# Remodelling an Antibody Surface Against a PemK/MazF Family Toxin

The most distinctive residue of this site is a phenylalanine near the end of the target's last helix, a broad aromatic face on a surface that is otherwise a patchwork. On one side of it lies a loop with two adjacent prolines, and on the other the chain runs out into a short acidic tail. The target is a type II toxin-antitoxin system PemK/MazF family toxin from a Chloroflexota bacterium. The binder is an antibody Fv, a paired VH and VL.

Every structure and every binding effect described here was computed, not measured in a laboratory.

Target: MDFADSGGHVIRGPHPALVIQTDRLGRSSTVIVAPMTSAARAAGYAPPFLVSVAAGESGLPRDGWVKCDQPTTLPTSLLGPRVGRLSPAALERLDAALRFVFELD

Starting binder, VH and VL: VH: EVQLVESGGGLVQPGGSLRLSCAASGFSIKYYIMHWVRQAPGQGLEWVAYIWPILDSISYADSVKGRFTISADTSKNTAYLQMNSLRAEDTAVYYCARTGPGSRPGSSRRVFAYWGQGTLVTVSS VL: DIQMTQSPSSLSASVGDRVTITCRASQSISSYLAWYQQKPGKAPKLLIYSASSLQSGVPSRFSGSRSGTDFTLTISSLQPEDFATYYCQQYNNLLLITTFGQGTKVEIK

This is the structural model for those sequences.
Amino acid sequence: MDFADSGGHVIRGPHPALVIQTDRLGRSSTVIVAPMTSAARAAGYAPPFLVSVAAGESGLPRDGWVKCDQPTTLPTSLLGPRVGRLSPAALERLDAALRFVFELD
Amino acid sequence: EVQLVESGGGLVQPGGSLRLSCAASGFSIKYYIMHWVRQAPGQGLEWVAYIWPILDSISYADSVKGRFTISADTSKNTAYLQMNSLRAEDTAVYYCARTGPGSRPGSSRRVFAYWGQGTLVTVSS
Amino acid sequence: DIQMTQSPSSLSASVGDRVTITCRASQSISSYLAWYQQKPGKAPKLLIYSASSLQSGVPSRFSGSRSGTDFTLTISSLQPEDFATYYCQQYNNLLLITTFGQGTKVEIK
Repeated sequence: MDFADSGGHVIRGPHPALVIQTDRLGRSSTVIVAPMTSAARAAGYAPPFLVSVAAGESGLPRDGWVKCDQPTTLPTSLLGPRVGRLSPAALERLDAALRFVFELD
Repeated sequence: EVQLVESGGGLVQPGGSLRLSCAASGFSIKYYIMHWVRQAPGQGLEWVAYIWPILDSISYADSVKGRFTISADTSKNTAYLQMNSLRAEDTAVYYCARTGPGSRPGSSRRVFAYWGQGTLVTVSS
Repeated sequence: DIQMTQSPSSLSASVGDRVTITCRASQSISSYLAWYQQKPGKAPKLLIYSASSLQSGVPSRFSGSRSGTDFTLTISSLQPEDFATYYCQQYNNLLLITTFGQGTKVEIK
């Protein structure tokens, strides 16, 4: 997998994930990702740490959510192929959610 | 300067509906967590709902879930509370509130730094 | 569900008195507790957030502290404008769900 681009790349695998690490850290044996899910949510419940992503944006078969409260470090060797990249609007939502989770805003 | 102005309160019969508005100025509601908090006559404060427009994030207190809907129109810089199936126990002054600007852990981002004047809703036969 | 038990429900005090109001959380809320003052016919006013951080423009006679799940608001020397009702608020979760204590009315003795 190529990490030369900015974050926002969707990685296919048994557990789809979004790369949230800057490529400006250079080459590394690890990468920081946020897990993605297509699991249904209860009606009227929209917590601030779940970022909605349309199937057309993610390159995945269904609409889903980025779990910004669960950033995870993985060995780079475990990453599957890149299948998508978030739109500028979705990246704005992702930025707001990550800032919220880390209390940086 | 930050200002919040509630409107839309009034007298309504049980089972009726009202829509409250919170017109904001001095900031864009897109980027802030907006809350409704109510206070029944002679009683304490009760949180009702929030919306964070940039995240399209919402939640409701159990006492109003399924009957009330919070929304925002960022082009009008206004938050709304649609209240359906109103009951006598919904009688209260309804305040609109915005969280503080917070930028660090434990900041004022999650507390109500700015409040409107309130609008009275009376649910009575 | 996190319950906030505020005590006392009311108190009488004189100008110059040291006043102490307590909130107890039913479980750990870390330091995610705020204090509000409300005068009759007016919206609440934020005094303290994060258990002990003084909001801008609030007089230094107001202070907050935490011991485990017990939180205290102290007014070191009560002034005439401090006769009001005080509420605590817990905000300890990422779901932004919050609860208030039932209030403490501070009255003229």

The phenylalanine is Phe100, the prolines are Pro47 and Pro48, and the acidic tail includes Glu103 and Asp105. Binder residues carry the prefix H: or L: and are numbered sequentially along each chain; residues without a prefix belong to the target. The starting binder had no reliable predicted pose, so its contacts could not be described. Each mutant was compared with the reference, the best design up to that point.

## H:S107R and L:L96F

Following H:S107R and L:L96F, predicted binding to the target was reduced. The first mutation put a long, positively charged side chain into CDR-H3, and the second exchanged an aliphatic side chain for an aromatic one in CDR-L3. Neither the reference nor the mutant had a dependable pose, so no contact explains the loss. The reference was kept.

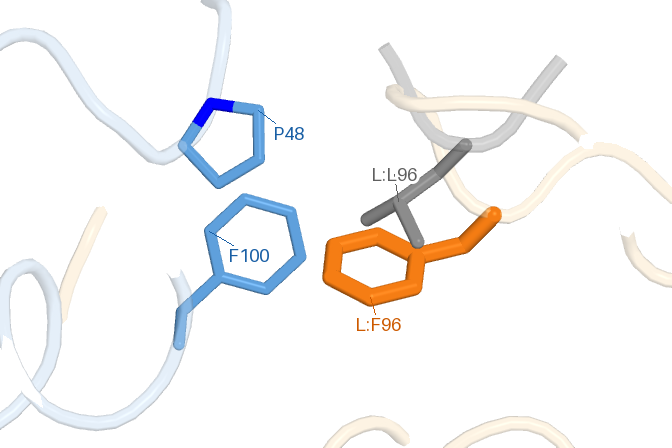
L:L96F, with the old side chain in gray, the new one in orange and target residues Pro48 and Phe100 in blue. Each close-up shows one of several predicted models, with close polar atoms joined by dashes; some don't hold up in repeat predictions, and the text doesn't count them.

## H:S103I, L:L94K and L:L96I

The substitution set H:S103I, L:L94K and L:L96I, standing against the reference, was predicted to underperform it. In CDR-H3 a small polar serine became a greasy isoleucine. In CDR-L3 one leucine gained a charge in becoming lysine, while the other merely changed its branching. With no trustworthy pose on either side, the three effects could be neither separated nor explained. The reference stood.

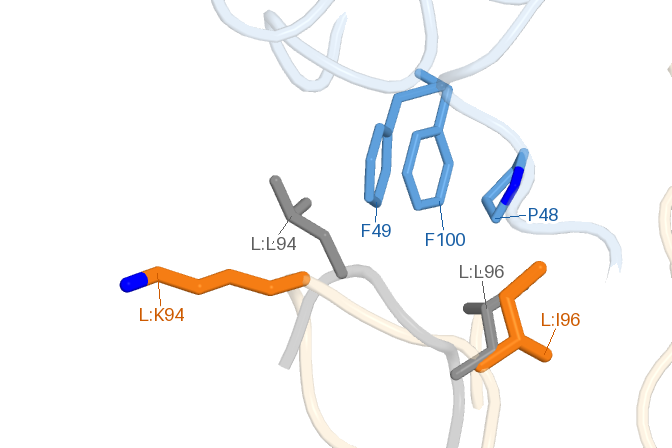
L:L94K and L:L96I, shown with target residues Pro48, Phe49 and Phe100.

## H:S57G, H:G102Y and H:R104N

Introducing H:S57G, H:G102Y and H:R104N into the binder decreased its predicted affinity for the target. The mutations removed a hydroxyl from CDR-H2, added a bulky aromatic ring to CDR-H3 and replaced a charged arginine there with a neutral asparagine. Again there was no firm pose before or after, and the cause stayed open. The reference was unchanged.

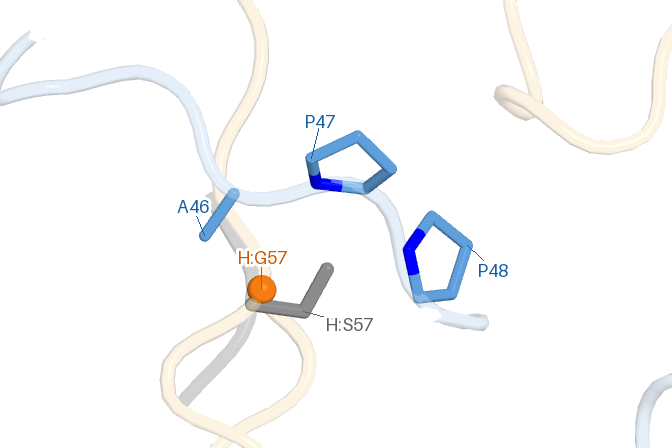
H:S57G, shown with target residues Ala46, Pro47 and Pro48.

## H:W52F and L:N92G

Carrying H:W52F and L:N92G, the mutant was probably a far stronger binder than the reference, according to the prediction. It also had a pose that could be read. In CDR-H2, H:Phe52 lay against Pro48, a contact between an aromatic ring and a nonpolar side chain. L:Gly92, in CDR-L3, made no lasting contact with the target. It is tempting to credit the phenylalanine, but the two mutations arrived together and the old contacts were unknown, so the gain belongs to the pair. This mutant became the reference.

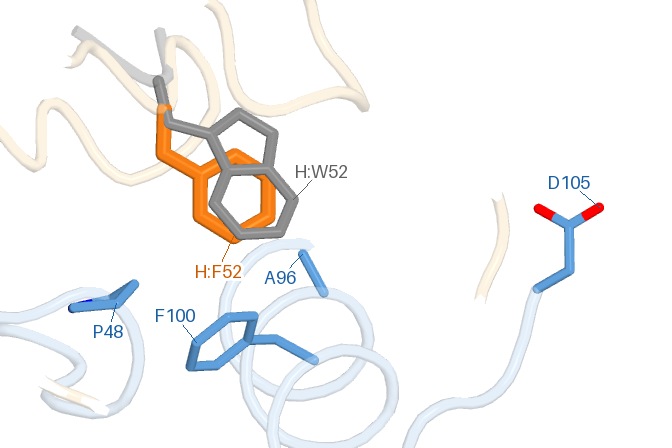
H:W52F, shown with target residues Pro48, Ala96, Phe100 and Asp105.

## H:P101H and H:R110I

The binder was altered by H:P101H and H:R110I, both in CDR-H3. Its predicted grip on the target was thereby loosened. In the reference, H:Pro101 packed against Asp105 and shared a backbone-to-backbone hydrogen bond with it; H:His101 kept only a glancing contact. H:Arg110 had packed on Phe100 and formed a salt bridge with Glu103, whereas H:Ile110 touched nothing consistently. An uncharged isoleucine cannot form a salt bridge, which probably contributed to the loss. Elsewhere, H:Arg109 gave up a hydrogen bond to the backbone of Leu104, and L:Leu94 its packing on Phe49. The reference was retained.

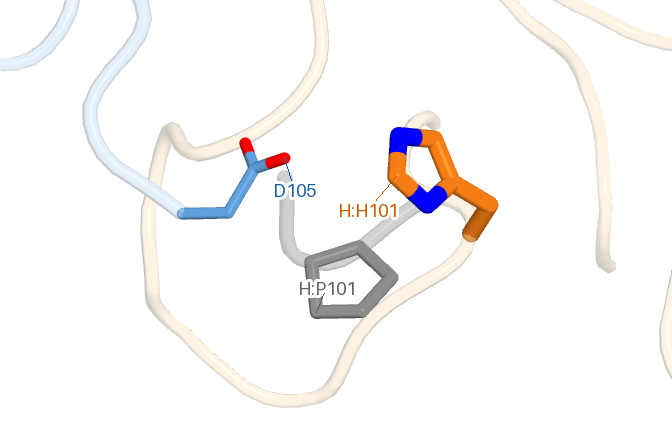
H:P101H beside target residue Asp105, with the old binder laid onto the new pose.

## H:Y50L, H:S57I and H:R109F

The predicted binding outcome for H:Y50L, H:S57I and H:R109F, with the reference as the point of comparison, was a large loss. In the reference, H:Tyr50 only brushed Ala46, Pro47 and Pro48, while H:Ser57 hydrogen-bonded to the backbone of Ala46. H:Arg109 did more: it packed on Phe100, made a salt bridge with Asp105, and hydrogen-bonded through its side chain to the backbone of Leu104 and through its own backbone to Glu103. The mutant had no reliable pose. All three replacements were nonpolar, so the loss of polar and charged partners is a plausible cause, though not one that can be assigned to a single position. The reference remained in place.

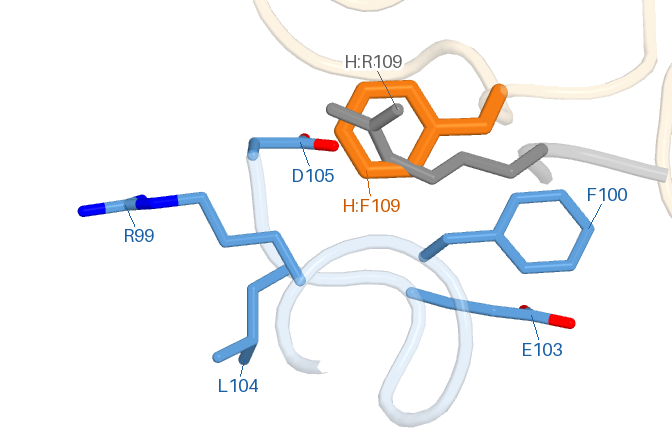
H:R109F, shown with target residues Arg99, Phe100, Glu103, Leu104 and Asp105.

## H:Y32K, H:S57N and H:I58P

Following H:Y32K, H:S57N and H:I58P, predicted binding to the target was enhanced. H:Tyr32, in CDR-H1, had hydrogen-bonded to Asp105; H:Lys32 held no steady contact. In CDR-H2, H:Ser57 had reached the backbone of Ala46. H:Asn57 instead packed on Ala46 and hydrogen-bonded to the backbones of Pro47 and Leu50. H:Ile58 had scarcely met Tyr45 and Ala46, whereas H:Pro58 formed a backbone-to-backbone hydrogen bond with Ala46.

The rest of the interface moved too. H:Ile33 now packed on Pro48, and H:Tyr50 and H:Ser59 hydrogen-bonded to the backbone of Ala46, while contacts from H:Leu55, H:Pro101 and H:Ser108 to Ala97, Asp105 and Glu103 disappeared. The fuller CDR-H2 contact with the Ala46 loop may account for the gain, but the three mutations were not tested apart. This mutant became the new reference.

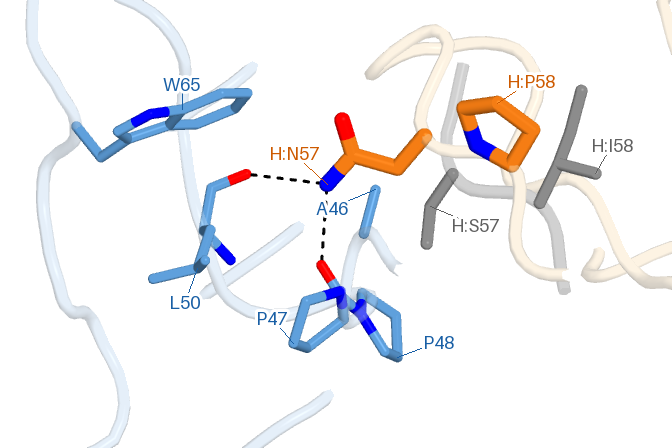
H:S57N and H:I58P, shown with target residues Ala46, Pro47, Pro48, Leu50 and Trp65.

## H:I33S and H:R109S

The substitution set H:I33S and H:R109S, standing against the reference, was predicted to underperform it by a wide margin. H:Ile33 had packed on Pro48 and Phe100; H:Ser33 kept no steady contact. H:Arg109 had packed on Phe100 and Glu103, bridged to Glu103 by charge, and hydrogen-bonded to the backbone of Phe100. H:Ser109 retained only a hydrogen bond to Glu103. Serine is smaller than either residue it replaced and carries no charge, which fits the loss of both packing and salt bridge. New contacts, including packing of H:Phe52 on Phe100, did not compensate. The reference was kept.

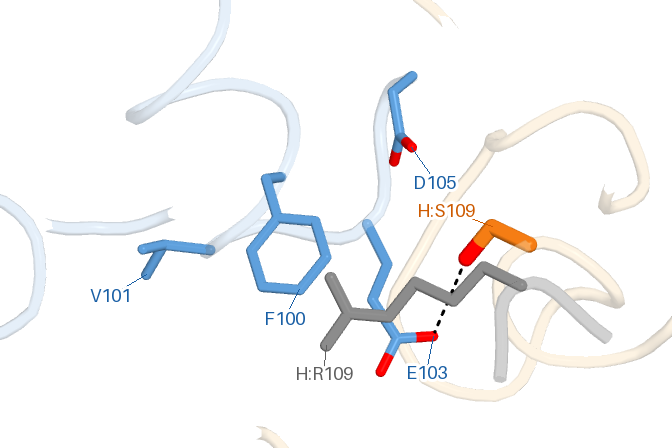
H:R109S, shown with target residues Phe100, Val101, Glu103 and Asp105.

## H:Y50H and H:F52I

Introducing H:Y50H and H:F52I into the binder sharply decreased its predicted affinity for the target. H:Tyr50 had packed on Pro48 and hydrogen-bonded to the backbone of Ala46, and H:Phe52 had packed on Pro48 and Ala96. The mutant's pose was too uncertain to show what replaced these contacts. Isoleucine is nonpolar but lacks a flat ring, which may matter beside Pro48; the histidine could equally have been responsible. The reference did not change.

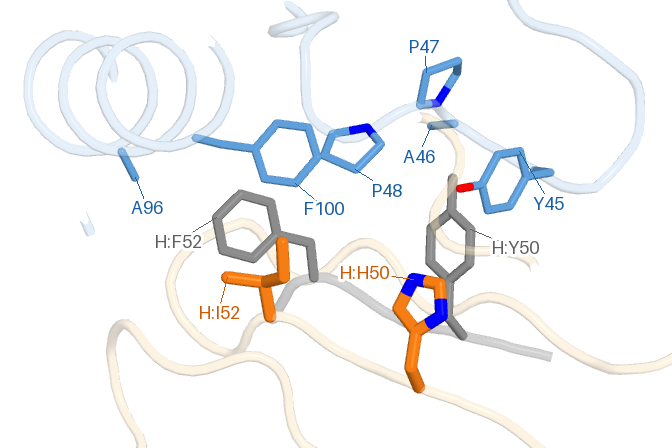
H:Y50H and H:F52I, shown with target residues Tyr45, Ala46, Pro47, Pro48, Ala96 and Phe100.

## L:N93G and L:L94V

Carrying L:N93G and L:L94V, the mutant was probably a stronger binder than the reference, again by prediction. Position L:93 had no steady contact as asparagine and none as glycine. L:Leu94 had only grazed Phe49 and Phe100, whereas the shorter L:Val94 packed on Tyr45. L:Leu95 also gained packing on Pro48, while H:Tyr50 lost its own. The new nonpolar contacts from CDR-L3 offer a reasonable explanation, although a contribution from the glycine cannot be excluded. This mutant became the reference.

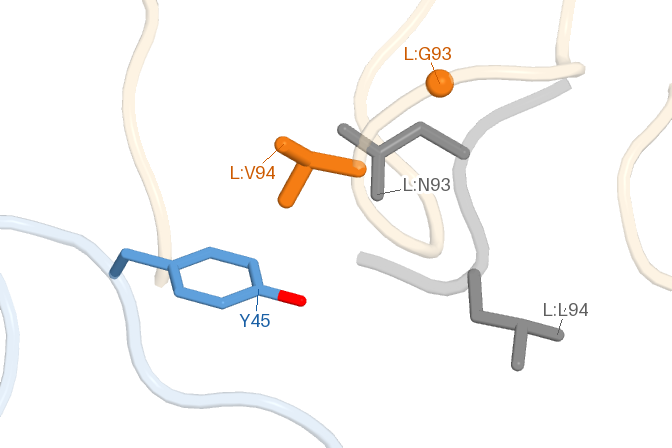
L:N93G and L:L94V beside target residue Tyr45, with the old binder laid onto the new pose.

## H:N57V and H:P58E

The binder was altered by H:N57V and H:P58E. Its predicted grip on the target was thereby loosened. H:Val57 still packed on Ala46 and added Leu50, but lost the hydrogen bonds that H:Asn57 had made to the backbones of Pro47 and Leu50. A valine side chain cannot form them. H:Glu58 merely skimmed Ala46, without the backbone-to-backbone bond made by H:Pro58. Packing gained by H:Tyr50 on Pro48 and by H:Leu55 on Phe49 did not rescue the mutant. The reference stayed.

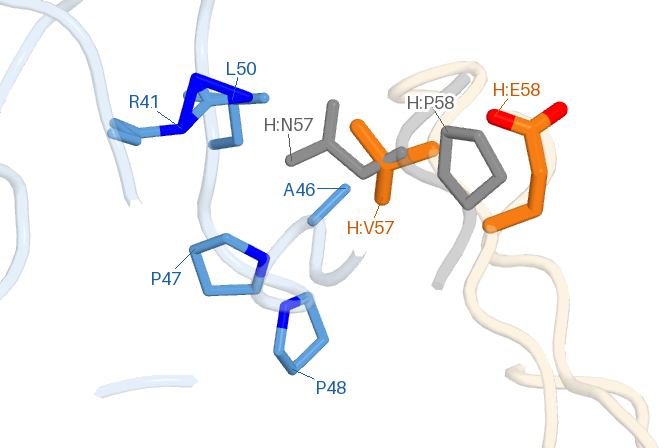
H:N57V and H:P58E, shown with target residues Arg41, Ala46, Pro47, Pro48 and Leu50.

## H:F52L and H:S107K

The predicted binding outcome for H:F52L and H:S107K, with the reference as the point of comparison, was a large loss. H:Phe52 had packed on Pro48 and Ala96, while H:Ser107 had lightly met Glu103. The mutant's pose was unreliable. Leucine, like isoleucine earlier, lacks an aromatic ring, a possible reason for the loss. Nor did placing a positive lysine near the acidic Glu103 bring a visible benefit. The reference was retained.

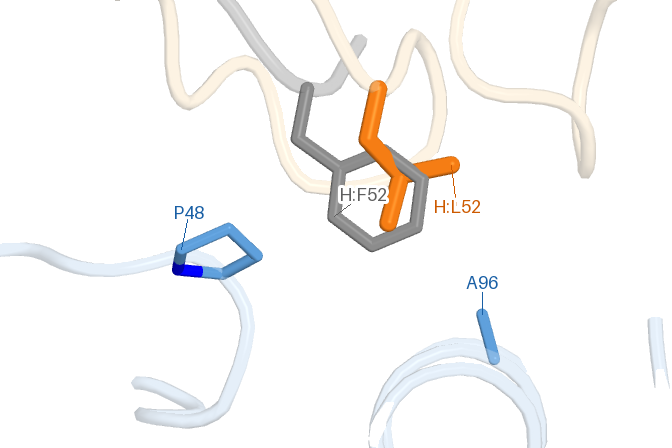
H:F52L, shown with target residues Pro48 and Ala96.

## H:I33A and H:N57S

Following H:I33A and H:N57S, predicted binding to the target was sharply reduced. H:Ile33 had packed on Pro48 and Phe100, and H:Asn57 had combined packing on Ala46 with its two backbone hydrogen bonds. No dependable pose showed what remained. Both new side chains were smaller, so lost contact area is a likely factor, shared in unknown proportion. The reference stood.

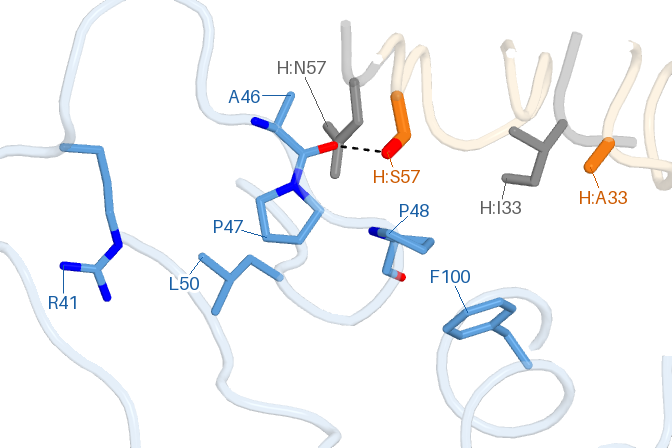
H:I33A and H:N57S, shown with target residues Arg41, Ala46, Pro47, Pro48, Leu50 and Phe100.

## H:L55M and L:V94P

The substitution set H:L55M and L:V94P, standing against the reference, was predicted to fall far short of it. H:Leu55 had packed on Pro48 and Arg93. H:Met55 touched more residues, namely Val51, Arg93, Ala96 and Ala97, but left Pro48. L:Pro94 kept only a faint contact with Tyr45. Backbone hydrogen bonding by H:Pro58 to Ala46 was also lost, as were the contacts of H:Lys65 with Ala43 and Gly44. The new contacts of H:Met55 evidently did not offset the wider disruption. The reference was unchanged.

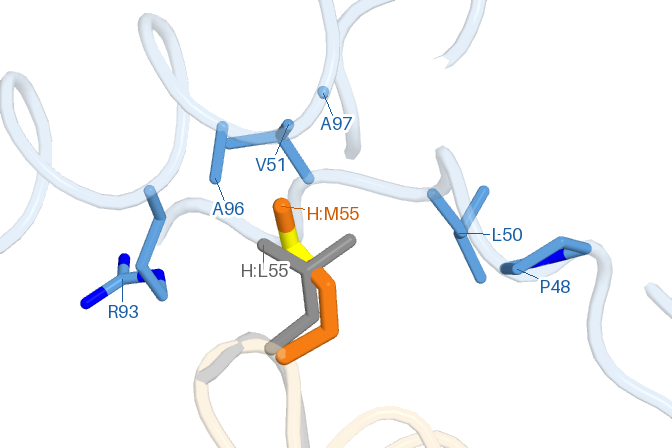
H:L55M, shown with target residues Pro48, Leu50, Val51, Arg93, Ala96 and Ala97.

## H:L55A and L:I97L

Introducing H:L55A and L:I97L into the binder greatly decreased its predicted affinity for the target. H:Leu55 had packed on Pro48 and Arg93, and L:Ile97 on Tyr45. The mutant had no reliable pose. Alanine is much smaller than leucine and could not fill the same space, but the change at L:97 may also have contributed. The reference was kept.

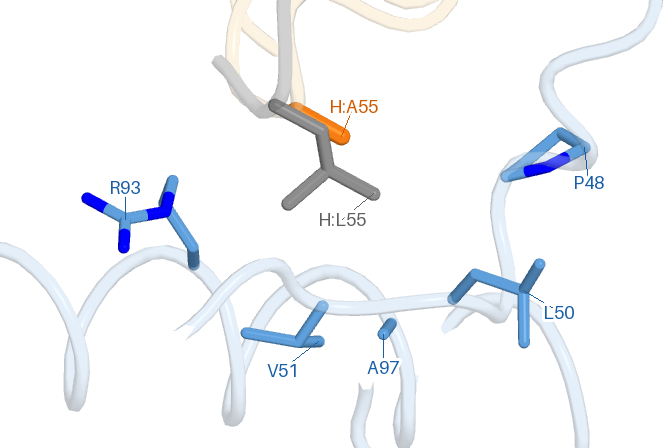
H:L55A, shown with target residues Pro48, Leu50, Val51, Arg93 and Ala97.

## The best design

The best design was therefore the mutant that added L:N93G and L:L94V to the earlier H:W52F, L:N92G, H:Y32K, H:S57N and H:I58P. It was predicted to bind far better than the starting binder, with a confident interface.

Best binder, VH and VL: VH: EVQLVESGGGLVQPGGSLRLSCAASGFSIKYKIMHWVRQAPGQGLEWVAYIFPILDNPSYADSVKGRFTISADTSKNTAYLQMNSLRAEDTAVYYCARTGPGSRPGSSRRVFAYWGQGTLVTVSS VL: DIQMTQSPSSLSASVGDRVTITCRASQSISSYLAWYQQKPGKAPKLLIYSASSLQSGVPSRFSGSRSGTDFTLTISSLQPEDFATYYCQQYGGVLLITTFGQGTKVEIK

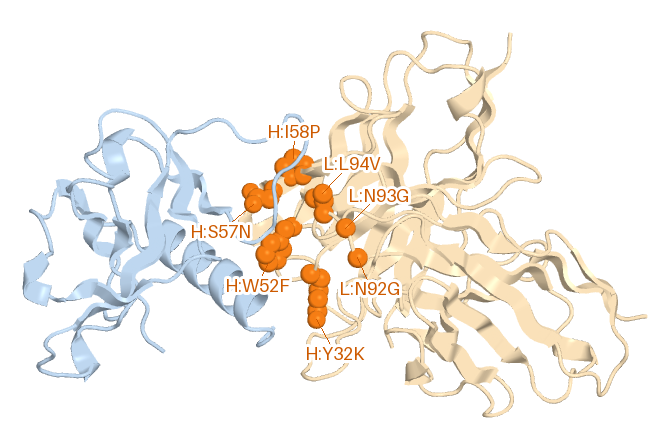
The whole complex, with the target in pale blue, the binder in pale orange and the side chains that differ from the start as orange spheres.

## What this target wants from a binder

The predictions favor a nonpolar center around Pro48 and Phe100. H:Phe52 suits it best among the residues tried: tryptophan, isoleucine and leucine all fared worse, though always alongside another change. H:Ile33 and H:Leu55 appear to need their bulk, since smaller replacements were costly, and methionine at H:55 did not help either. In the light chain, L:Val94, L:Leu95, L:Leu96 and L:Ile97 extend this nonpolar contact over Tyr45, Pro48, Phe49 and Phe100. At L:94, lysine and proline appeared in weaker mutants.

Beside this center, the loop from Ala46 to Leu50 favors side chains that can hydrogen-bond to its backbone. H:Asn57 does so while also packing on Ala46; glycine, serine, isoleucine and valine all appeared in weaker designs. H:Tyr50 is best left alone, and H:Pro58 is preferable to glutamate.

At the acidic edge, the predictions favor H:Arg109, which pairs with Glu103 and packs on Phe100. Phenylalanine and serine there accompanied large losses. Yet positive charge is no universal remedy: arginine and lysine at H:107 both belonged to weaker mutants. What to avoid, then, is trimming the nonpolar center, replacing the hydrogen-bonding residue at H:57 with a purely greasy one, or removing the charge at H:109. Because every mutant combined several mutations, these remain preferences to test one at a time.